# Designing a minibinder against an L,D-transpeptidase domain

The surface this binder covers is a patchwork of loops, strands and parts of helices, where nonpolar side chains lie among polar and charged ones. It belongs to an L,D-TPase catalytic domain-containing protein from Thermomonosporaceae.

Target sequence: MRLQLALVALTAASAALVATPAQAAAHPVLKPGAKGKHVTYLQKALKARHYDPGAINGRYGQDLRFAVLAFQKVNGLKPTGTVGGGTWSALAHPRNPARIISGGAANRVEVSKKHQLVVVYRNDKVQLITLTSTGSGKRYCYKGSCSIARTPSGDFKVYRKINGVRHAPLGTLYKPLYFYKGYALHGSPSVPLYPASHGCARLPMRHTADLVFKIVPIGTRVYVR

Starting binder, 84 residues: MNDYMEGLYFGEEARRYLDLLQKMVEGNASHFSSDQARRMRRYLAEMNELNRRWPSASPEERREIRRRFGEALKRLLAILQGNE

The predicted pose of the binder on its target:
């Protein structure tokens, strides 16, 4: 106990010096409503990784929240919208989004019903990763006619775009890109993390829906799985 | 909890969001029933008033503003999504 206790005390003091929090060198926890330079850094980091945080303005608003949620899903994190140590670590070593097809068109949109994600590819490279909410798969009835709220799987093509608000019987569509019958990718003010539509693929609005409408021309292949 | 309220904070961001919802409502007014149109206008008016009160509101008032805003927004979105 005599000399060995002195050595143990010196070892404990050395361990206390090593106990400097590693997260003090890392970014802070960011939540919706946060402001400042760390939010600006997050917005730039997500944009560089092909997410759409909206404006780079140092304000954690809805556009940034959608980008964080999409990033968290792609990186195997719980999609909470809170940017903690796990999310910061993933930003340093981001995963690629899972491809839902092999051998598809180099310029395409992939709609993952499993992951509730949309990925836009240009020249077979990721151009944009965002959330979607597809058909709920639930029975619904409208004016005495009943159907299943399913987004059809398949290989399609954007055949029509409407630069504006389109009111359809089962919902209001912001800047729809039609790919099959009445099914479209479109902006919506409501994009939950789960499938909730009557069959269309809802996109975050306004910034993300505007961006998808801009970068996805008529004739673009759309793969839904 | 109201996930559509997440990342929506009062002031300029809420104003811009409400302006977008207003355009969606106005652009489609003839599609909606008279009752639906009236309810949507009432919800938007309430949300705009609550947003105007926010800067000068006490912490207790802000909790109530957030609750009422969230309920009005939920009702409006249900109409726009064809669920009411």
């Amino acid at each position: 106990m005599r000399l060995q206790l002195a050595l143990v005390a010196l070892t404990a003091a050395s361990a206390a010096l090593v106990a400097t929090p590693a997260q003090a060198a890392a970014h802070p926890v960011l939540k919706p409503g946060a402001k400042g330079k760390h939010v600006t850094y997050l917005q730039k980091a997500l944009k560089a990784r092909h997410y759409d945080p909206g404006a780079i303005n140092g304000r954690y608003g809805q556009d940034l929240r959608f980008a964080v949620l999409a990033f968290q899903k792609v990186n195997g994190l719980k999609p909470t919208g809170t940017v903690g140590g796990g999310t910061w670590s993933a930003l340093a070593h981001p995963r690629n989004p899972a491809r839902i097809i092999s051998g598809g068109a180099a310029n395409r949109v992939e709609v993952s019903k499993k992951h509730q994600l949309v990925v836009v590819y240009r020249n077979d490279k990721v151009q944009l990763i965002t959330l979607t909410s597809t058909g709920s798969g639930k029975r619904y009835c409208y004016k005495g006619s009943c159907s299943i709220a399913r987004t059809p799987s398949g290989d399609f093509k954007v055949y029509r775009k409407i630069n504006g608000v389109r009111h359809a019987p089962l919902g209001t569509l912001y800047k729809p890109l039609y790919f099959y019958k009445g099914y479209a990718l479109h902006g919506s003010p409501s994009v939950p993390l789960y499938p909730a539509s009557h069959g269309c693929a809802r996109l975050p609005m306004r910034h993300t829906a505007d961006l998808v409408f801009k970068i996805v021309p008529i004739g673009t292949r759309v793969y839904v799985r | 909890m109201n996930d559509y309220m997440e990342g929506l904070y009062f002031g300029e961001e809420a104003r811009r969001y409400l302006d977008l919802l207003q355009k969606m409502v106005e652009g489609n007014a003839s599609h909606f029933s008279s009752d639906q149109a009236r309810r949507m206008r009432r919800y938007l008016a309430e949300m705009n008033e609550l947003n105007r009160r926010w800067p000068s509101a006490s912490p207790e008032e802000r909790r109530e503003i957030r609750r009422r805003f969230g309920e009005a927004l939920k009702r409006l979105l249900a109409i726009l999504q064809g669920n009411e």

All structures and binding outcomes here come from computation, not measurement. Each mutant is compared with the parent sequence, the best design so far, and its substitutions carry forward only if it ranks higher. Substitutions are always in the binder, and target residues are marked as such.

## 1. Valine in place of Met24

Met24, in helix 1, rests against target Thr172, Pro189 and Met205. What is your call on valine here: keep, cut or indifferent?

Cut; predicted binding is far worse. The mutant cannot be placed reliably on the target. Valine is short and branched near the backbone, so it probably cannot span the surface that methionine reaches.

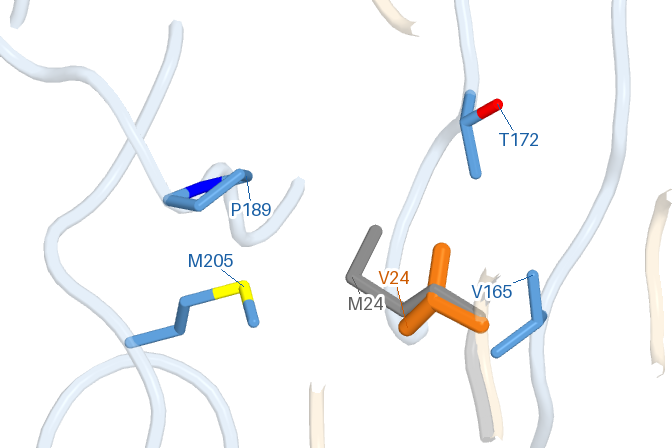
Valine in place of Met24, overlaid on the parent's pose near target Thr172, Pro189 and Met205, with the old side chain gray, the new one orange and target residues blue. Throughout, dashed lines are the polar contacts of just the one model drawn; the discussion ignores those that don't recur across predictions.

## 2. Asparagine in place of His31

His31, in helix 1, lies against target His167 and hydrogen-bonds to it. You need a binder at least as good as the parent sequence. Does the asparagine mutant clear that bar?

No, it is predicted to fall far short, and its pose is uncertain. Asparagine can form hydrogen bonds, but may lack the reach and packing surface of the ring.

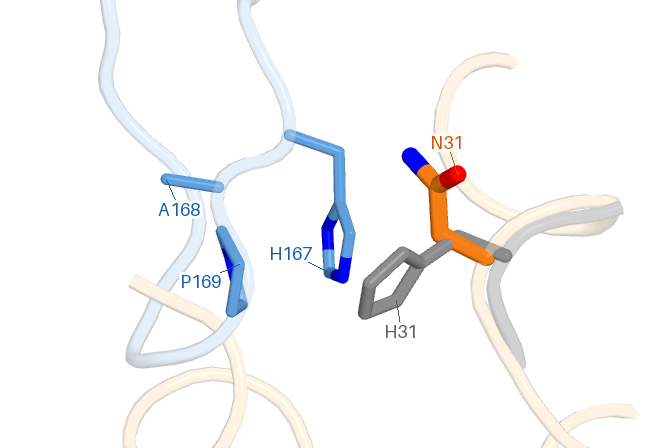
Asparagine in place of His31, overlaid on the parent's pose near target His167, Ala168 and Pro169.

## 3. Tyrosine in place of Glu6

Glu6, in the binder's opening loop, leans on target Arg65. What would you expect tyrosine to do to binding strength, if anything?

Weaken it, according to the prediction, which yields no dependable pose. A bulky neutral ring may suit this spot less well than a flexible acid.

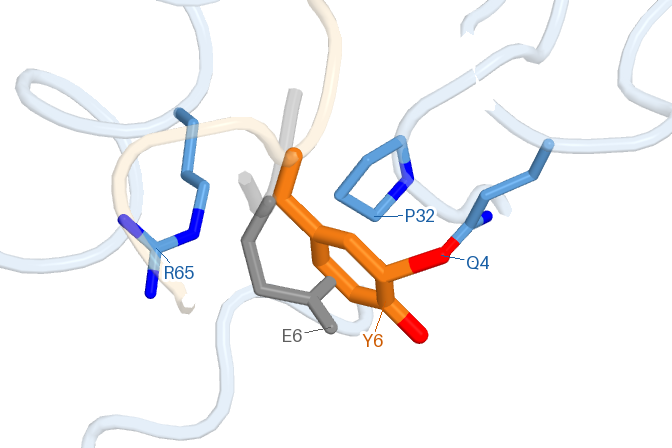
Tyrosine in place of Glu6, with target Pro32 and Arg65.

## 4. Threonine in place of His31

His31 offers target His167 both a ring surface and a hydrogen bond. Is the effect of threonine on affinity positive, negative or null?

Negative, as computed, though less so than with asparagine. No clear binding arrangement emerges. Both small polar replacements fall behind, suggesting that polarity alone cannot stand in for histidine's shape.

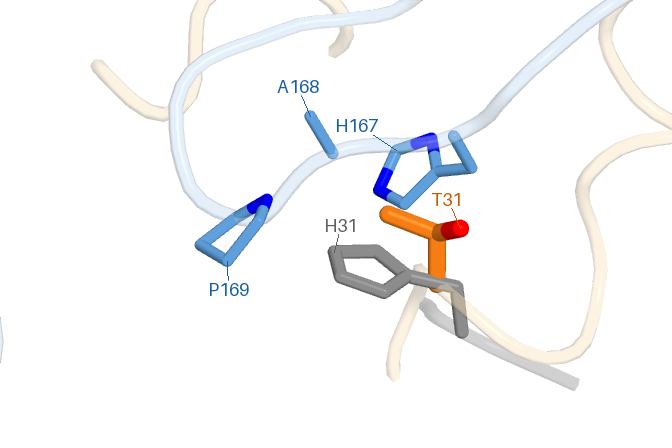
Threonine in place of His31, overlaid on the parent's pose near target His167, Ala168 and Pro169.

## 5. Aspartate in place of Phe32

Phe32, in the loop after helix 1, also contacts target His167. Is the aspartate mutant an improvement or a regression?

Neither; its predicted binding is on par with the parent sequence, which stays. Asp32 finds no lasting partner, and binder Glu13 loses its packing against target Gly61. Those contacts appear dispensable here.

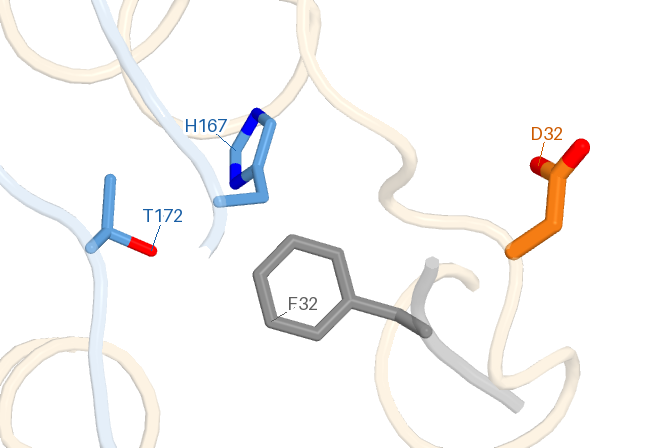
Aspartate in place of Phe32, with target His167 and Thr172.

## 6. Glycine in place of Arg16

Arg16 sits in helix 1 without any consistent target contact. Does glycine here favour or disfavour binding?

It strongly disfavours predicted binding, leaving the pose unresolved. Direct contacts do not explain this. Glycine tends to destabilize helices, so it may loosen the one that carries much of the interface.

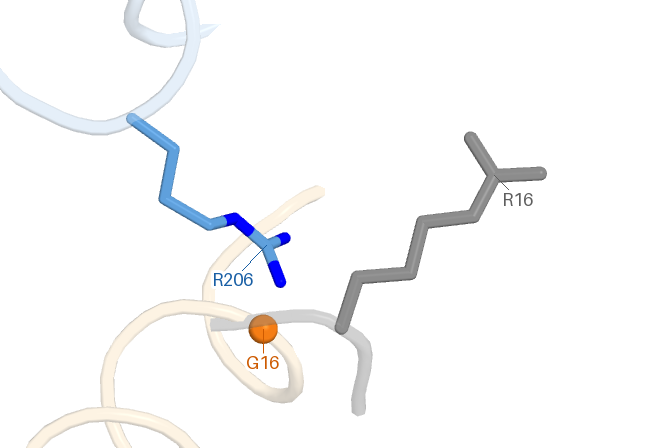
Glycine in place of Arg16, with target Arg206.

## 7. Asparagine in place of Gln81

Gln81, in helix 3, hydrogen-bonds to target Ser188 and Arg202. What is your call on asparagine: keep, cut or indifferent?

Indifferent; modelled binding is about flat, so glutamine stays. Asn81 bonds to target Ser190 instead. Binder Tyr17 gains contact with target Arg206, while binder Glu13 stops packing against target Gly61. The exchanges may roughly cancel.

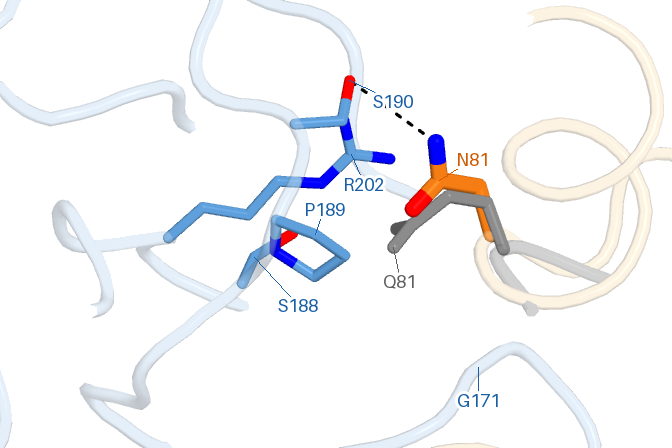
Asparagine in place of Gln81, with target Ser188, Ser190 and Arg202.

## 8. Glutamine in place of Tyr9

Tyr9, in the opening loop, rests on target Gly33. Is the glutamine mutant at least as good as the parent sequence?

Yes, it is predicted to surpass it, and becomes the new parent. Gln9 hydrogen-bonds to the backbone of target Tyr60. Binder Met24 gains a backbone hydrogen bond to target His167 and binder His31 meets target Pro169, although binder Glu13 no longer packs against target Gly61. A flexible amide may suit the exposed backbone better than a ring does.

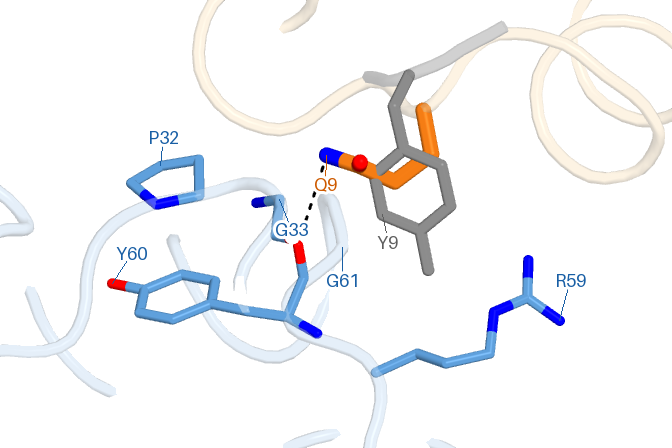
Glutamine in place of Tyr9, with target Gly33, Tyr60 and Gly61.

## 9. Aspartate in place of Asn83

Asn83, in the binder's tail, only grazes target His198. What should aspartate do to binding strength, if anything?

Probably nothing; the prediction is about level, and asparagine stays. Asp83 hydrogen-bonds to target His198, and binder Leu80 gains a backbone hydrogen bond to target Thr172. Such bonds may do little more than replace bonds to water.

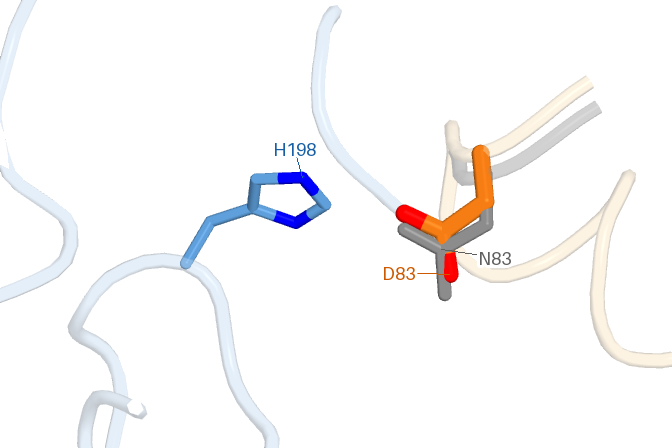
Aspartate in place of Asn83, with target His198.

## 10. Tryptophan in place of Leu20

Leu20, in helix 1, nestles against target Tyr174 and Met205. Is tryptophan's effect on affinity positive, negative or null?

Strongly negative in the prediction, with no trustworthy pose. The double ring is probably too large for the space that leucine fills.

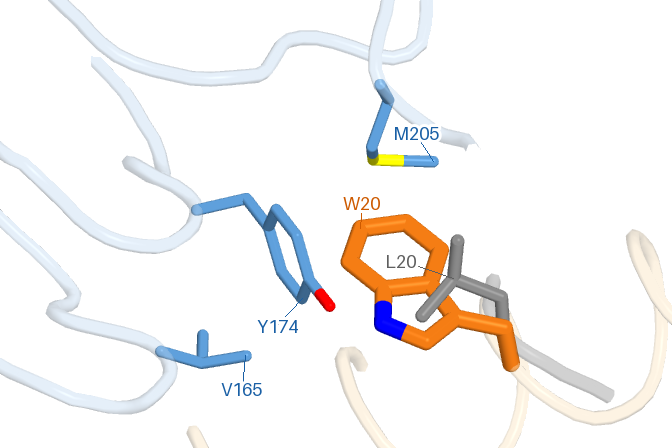
Tryptophan in place of Leu20, overlaid on the parent's pose near target Val165, Tyr174 and Met205.

## 11. Glycine in place of Asp3

Asp3, in the opening loop, brushes target Arg65 and Pro192. Is the glycine mutant an improvement or a regression?

A large predicted regression, and the binder's placement becomes uncertain. Such light contacts hardly explain it. Glycine may make the loop too mobile, or the lost charge may matter near the target's arginine.

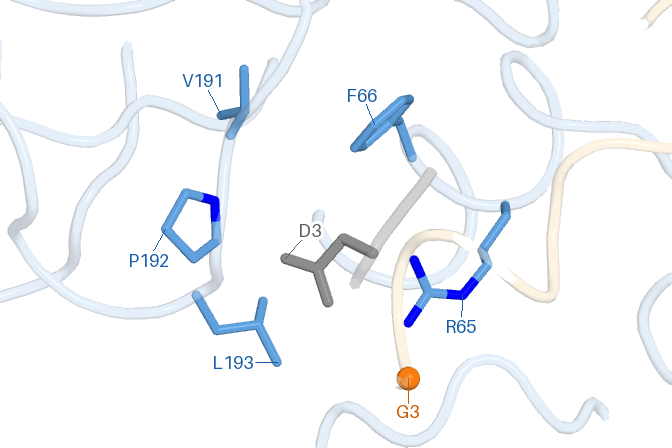
Glycine in place of Asp3, overlaid on the parent's pose near target Arg65, Phe66 and Pro192.

## 12. Isoleucine in place of Gln9, lysine in place of His31

Gln9 hydrogen-bonds to the backbone of target Tyr60. His31 sits against target His167 and Pro169 and bonds to the backbone of target Ala168. Do isoleucine and lysine together favour or disfavour binding?

They strongly disfavour it, as modelled, and no convincing pose remains. Isoleucine's side chain cannot hydrogen-bond and lysine has no ring, but either substitution, or both, could be responsible.

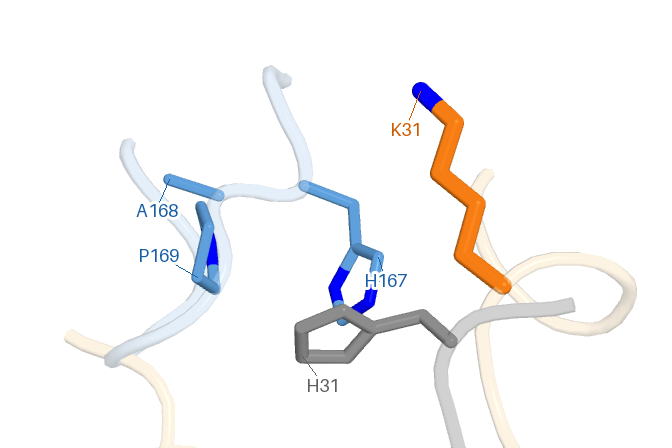
Lysine in place of His31, with target His167, Ala168 and Pro169.

## 13. Leucine in place of Phe32

In the current parent sequence, Phe32 only skims target His167 and Thr172. What is your call on leucine: keep, cut or indifferent?

Cut; predicted binding worsens. Leu32 makes no persistent contact. Binder Asn28 gains a hydrogen bond to target Thr172, while binder Met24 loses its backbone bond to target His167. Aspartate is tolerated here in the earlier parent, so this rearrangement seems a likelier cause than loss of the ring alone.

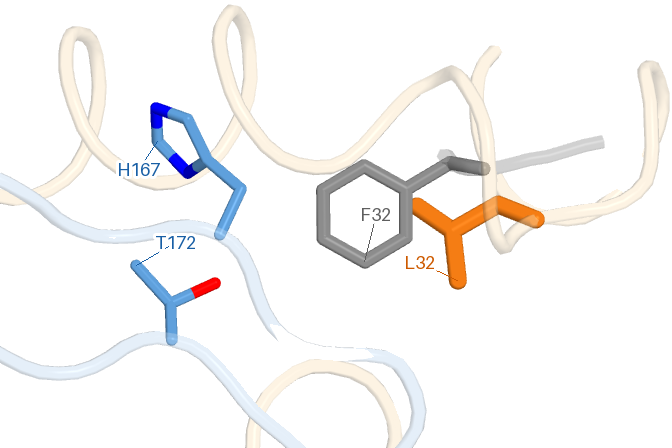
Leucine in place of Phe32, with target His167 and Thr172.

## 14. Threonine in place of Asn28

Asn28, in helix 1, makes only glancing contact with target His167. Does the threonine mutant at least match the parent sequence?

Yes, it is predicted to surpass it by far, and becomes the parent. Thr28 touches target His167 just as lightly, so local contacts do not explain the gain.

The opening loop shifts, which may contribute. Binder Met5 gains a backbone hydrogen bond to target Gln62, and binder Glu6 leaves target Arg65 to meet target Phe66 and bond to target Ser190. Binder Tyr4 loses contact with that serine, and binder Gln9 loses its bond to target Tyr60.

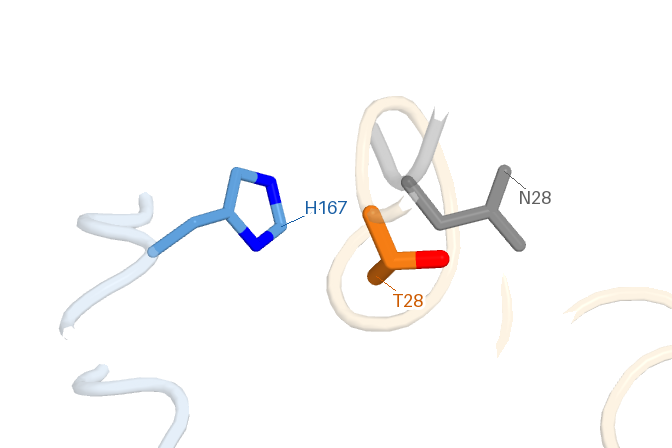
Threonine in place of Asn28, with target His167.

## 15. Leucine in place of Gly7

Gly7, in the opening loop, hydrogen-bonds backbone to backbone with target Gln62. What would you expect leucine to do to binding strength?

Weaken it greatly, the prediction says. Leu7 lies against target Pro32 and Arg65, but the backbone bond is gone. Binder Tyr4 picks up target Gln62, Phe66 and Pro189, while binder Met5 and Glu6 lose their newly gained contacts. The close backbone approach probably depends on glycine's small size or flexibility.

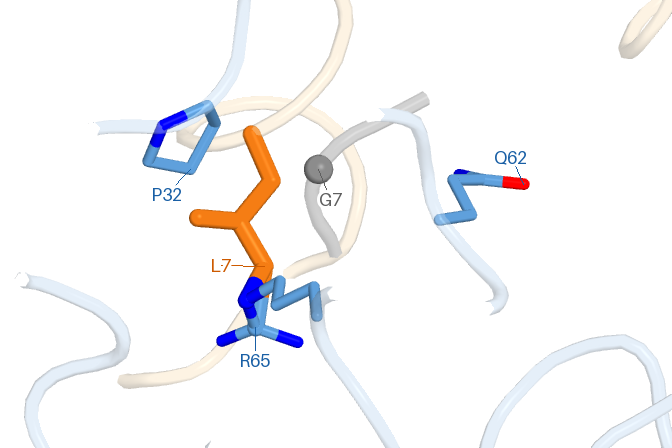
Leucine in place of Gly7, with target Pro32, Gln62 and Arg65.

## 16. Isoleucine in place of Glu6

Glu6 now fits against target Phe66, Ser190 and Val191, hydrogen-bonding to the serine and to the valine's backbone. Is isoleucine's effect on affinity positive, negative or null?

Strongly negative, as computed. Ile6 contacts target Arg65 instead, and binder Tyr4 returns to target Ser190. Binder Met5 loses its bond to target Gln62, and binder Met24 and Leu80 lose packing against target Val165 and Thr172, respectively. As with tyrosine, giving up the flexible acid seems to unsettle the fit.

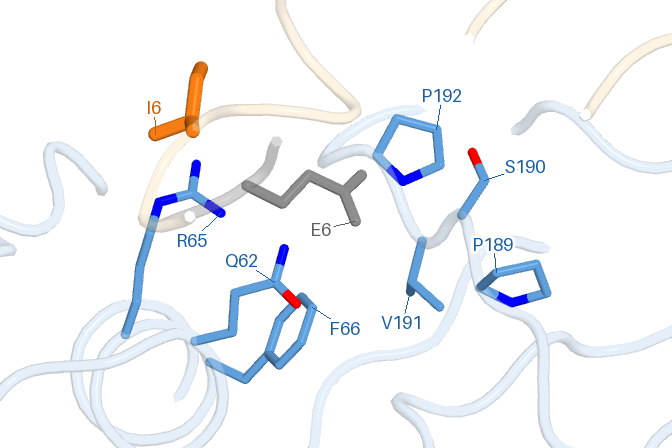
Isoleucine in place of Glu6, with target Arg65, Phe66, Ser190 and Val191.

## 17. Valine in place of Leu77, aspartate in place of Gln81

In helix 3, Leu77 presses on target Pro189, while Gln81 hydrogen-bonds to target Ser188 and, through its backbone, to target His198. Is the double mutant an improvement or a regression?

A predicted improvement, and both substitutions carry forward. Val77 still meets target Pro189. Asp81 keeps the backbone bond and forms a salt bridge with target Arg202, while binder Glu6 loses its contacts with target Ser190 and its packing against target Val191. The charge pair plausibly helps, but neither substitution is tested alone.

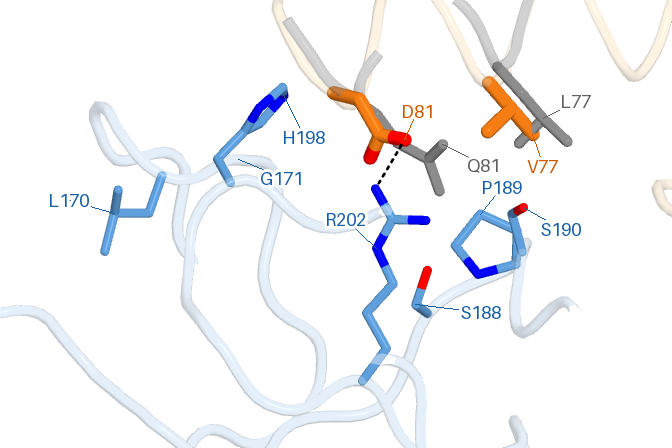
Valine in place of Leu77 and aspartate in place of Gln81, with target Ser188, Pro189, His198 and Arg202.

## 18. Glutamate in place of Met24

Met24 now lies against target Val165 and Met205. Does glutamate favour or disfavour binding?

It strongly disfavours predicted binding, and no reliable pose is found. Burying a charge against nonpolar side chains is probably costly. Together with the valine mutant, this suggests that the position needs both reach and nonpolar character.

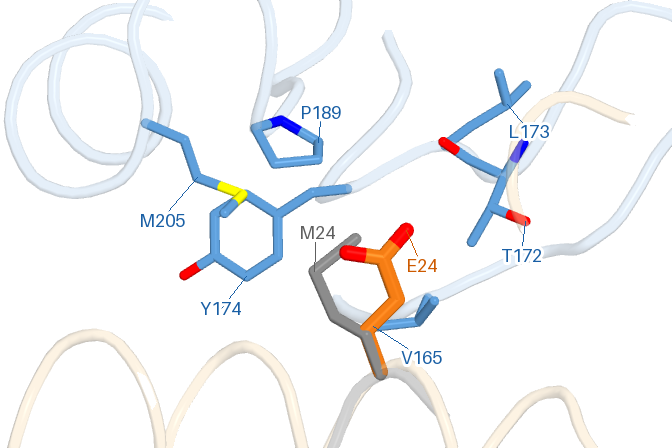
Glutamate in place of Met24, overlaid on the parent's pose near target Val165, Tyr174 and Met205.

## The best design

Mutant 17 ranks highest, far above the start, and its interface is predicted with confidence. It carries glutamine in place of Tyr9, threonine in place of Asn28, valine in place of Leu77 and aspartate in place of Gln81.

Its sequence: MNDYMEGLQFGEEARRYLDLLQKMVEGTASHFSSDQARRMRRYLAEMNELNRRWPSASPEERREIRRRFGEALKRLVAILDGNE

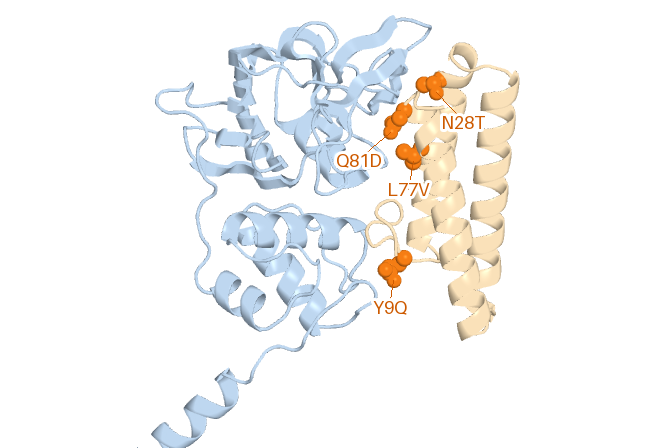
The whole final complex, with the target pale blue, the binder pale orange and side chains that differ from the start as orange spheres.

## What this target wants from a binder

Along helix 1, the predictions favour nonpolar side chains of well-matched size: leucine at 20 against target Tyr174, Met205 and Arg206, and methionine at 24 against target Val165 and Met205. Beside target His167, they favour threonine at 28 and histidine at 31. Binder Tyr17, Leu21 and Val77 gather around target Pro189, though none is varied alone.

In the opening loop, they favour acids at 3 and 6 and glycine at 7, whose backbone pairs with target Gln62. Glutamine outranks tyrosine at 9, although its hydrogen bond does not persist. In helix 3, binder Leu80 pairs its backbone with target Thr172, and valine at 77 is favoured jointly with an aspartate at 81 facing target Arg202.

The predictions argue against extra bulk at binder position 20, a short or charged side chain at 24, small polar replacements at 31, and leucine at 32. They also disfavour large hydrophobic residues at 6 or 7, and glycine at 3 or 16, even though the latter two positions make little or no contact with the target.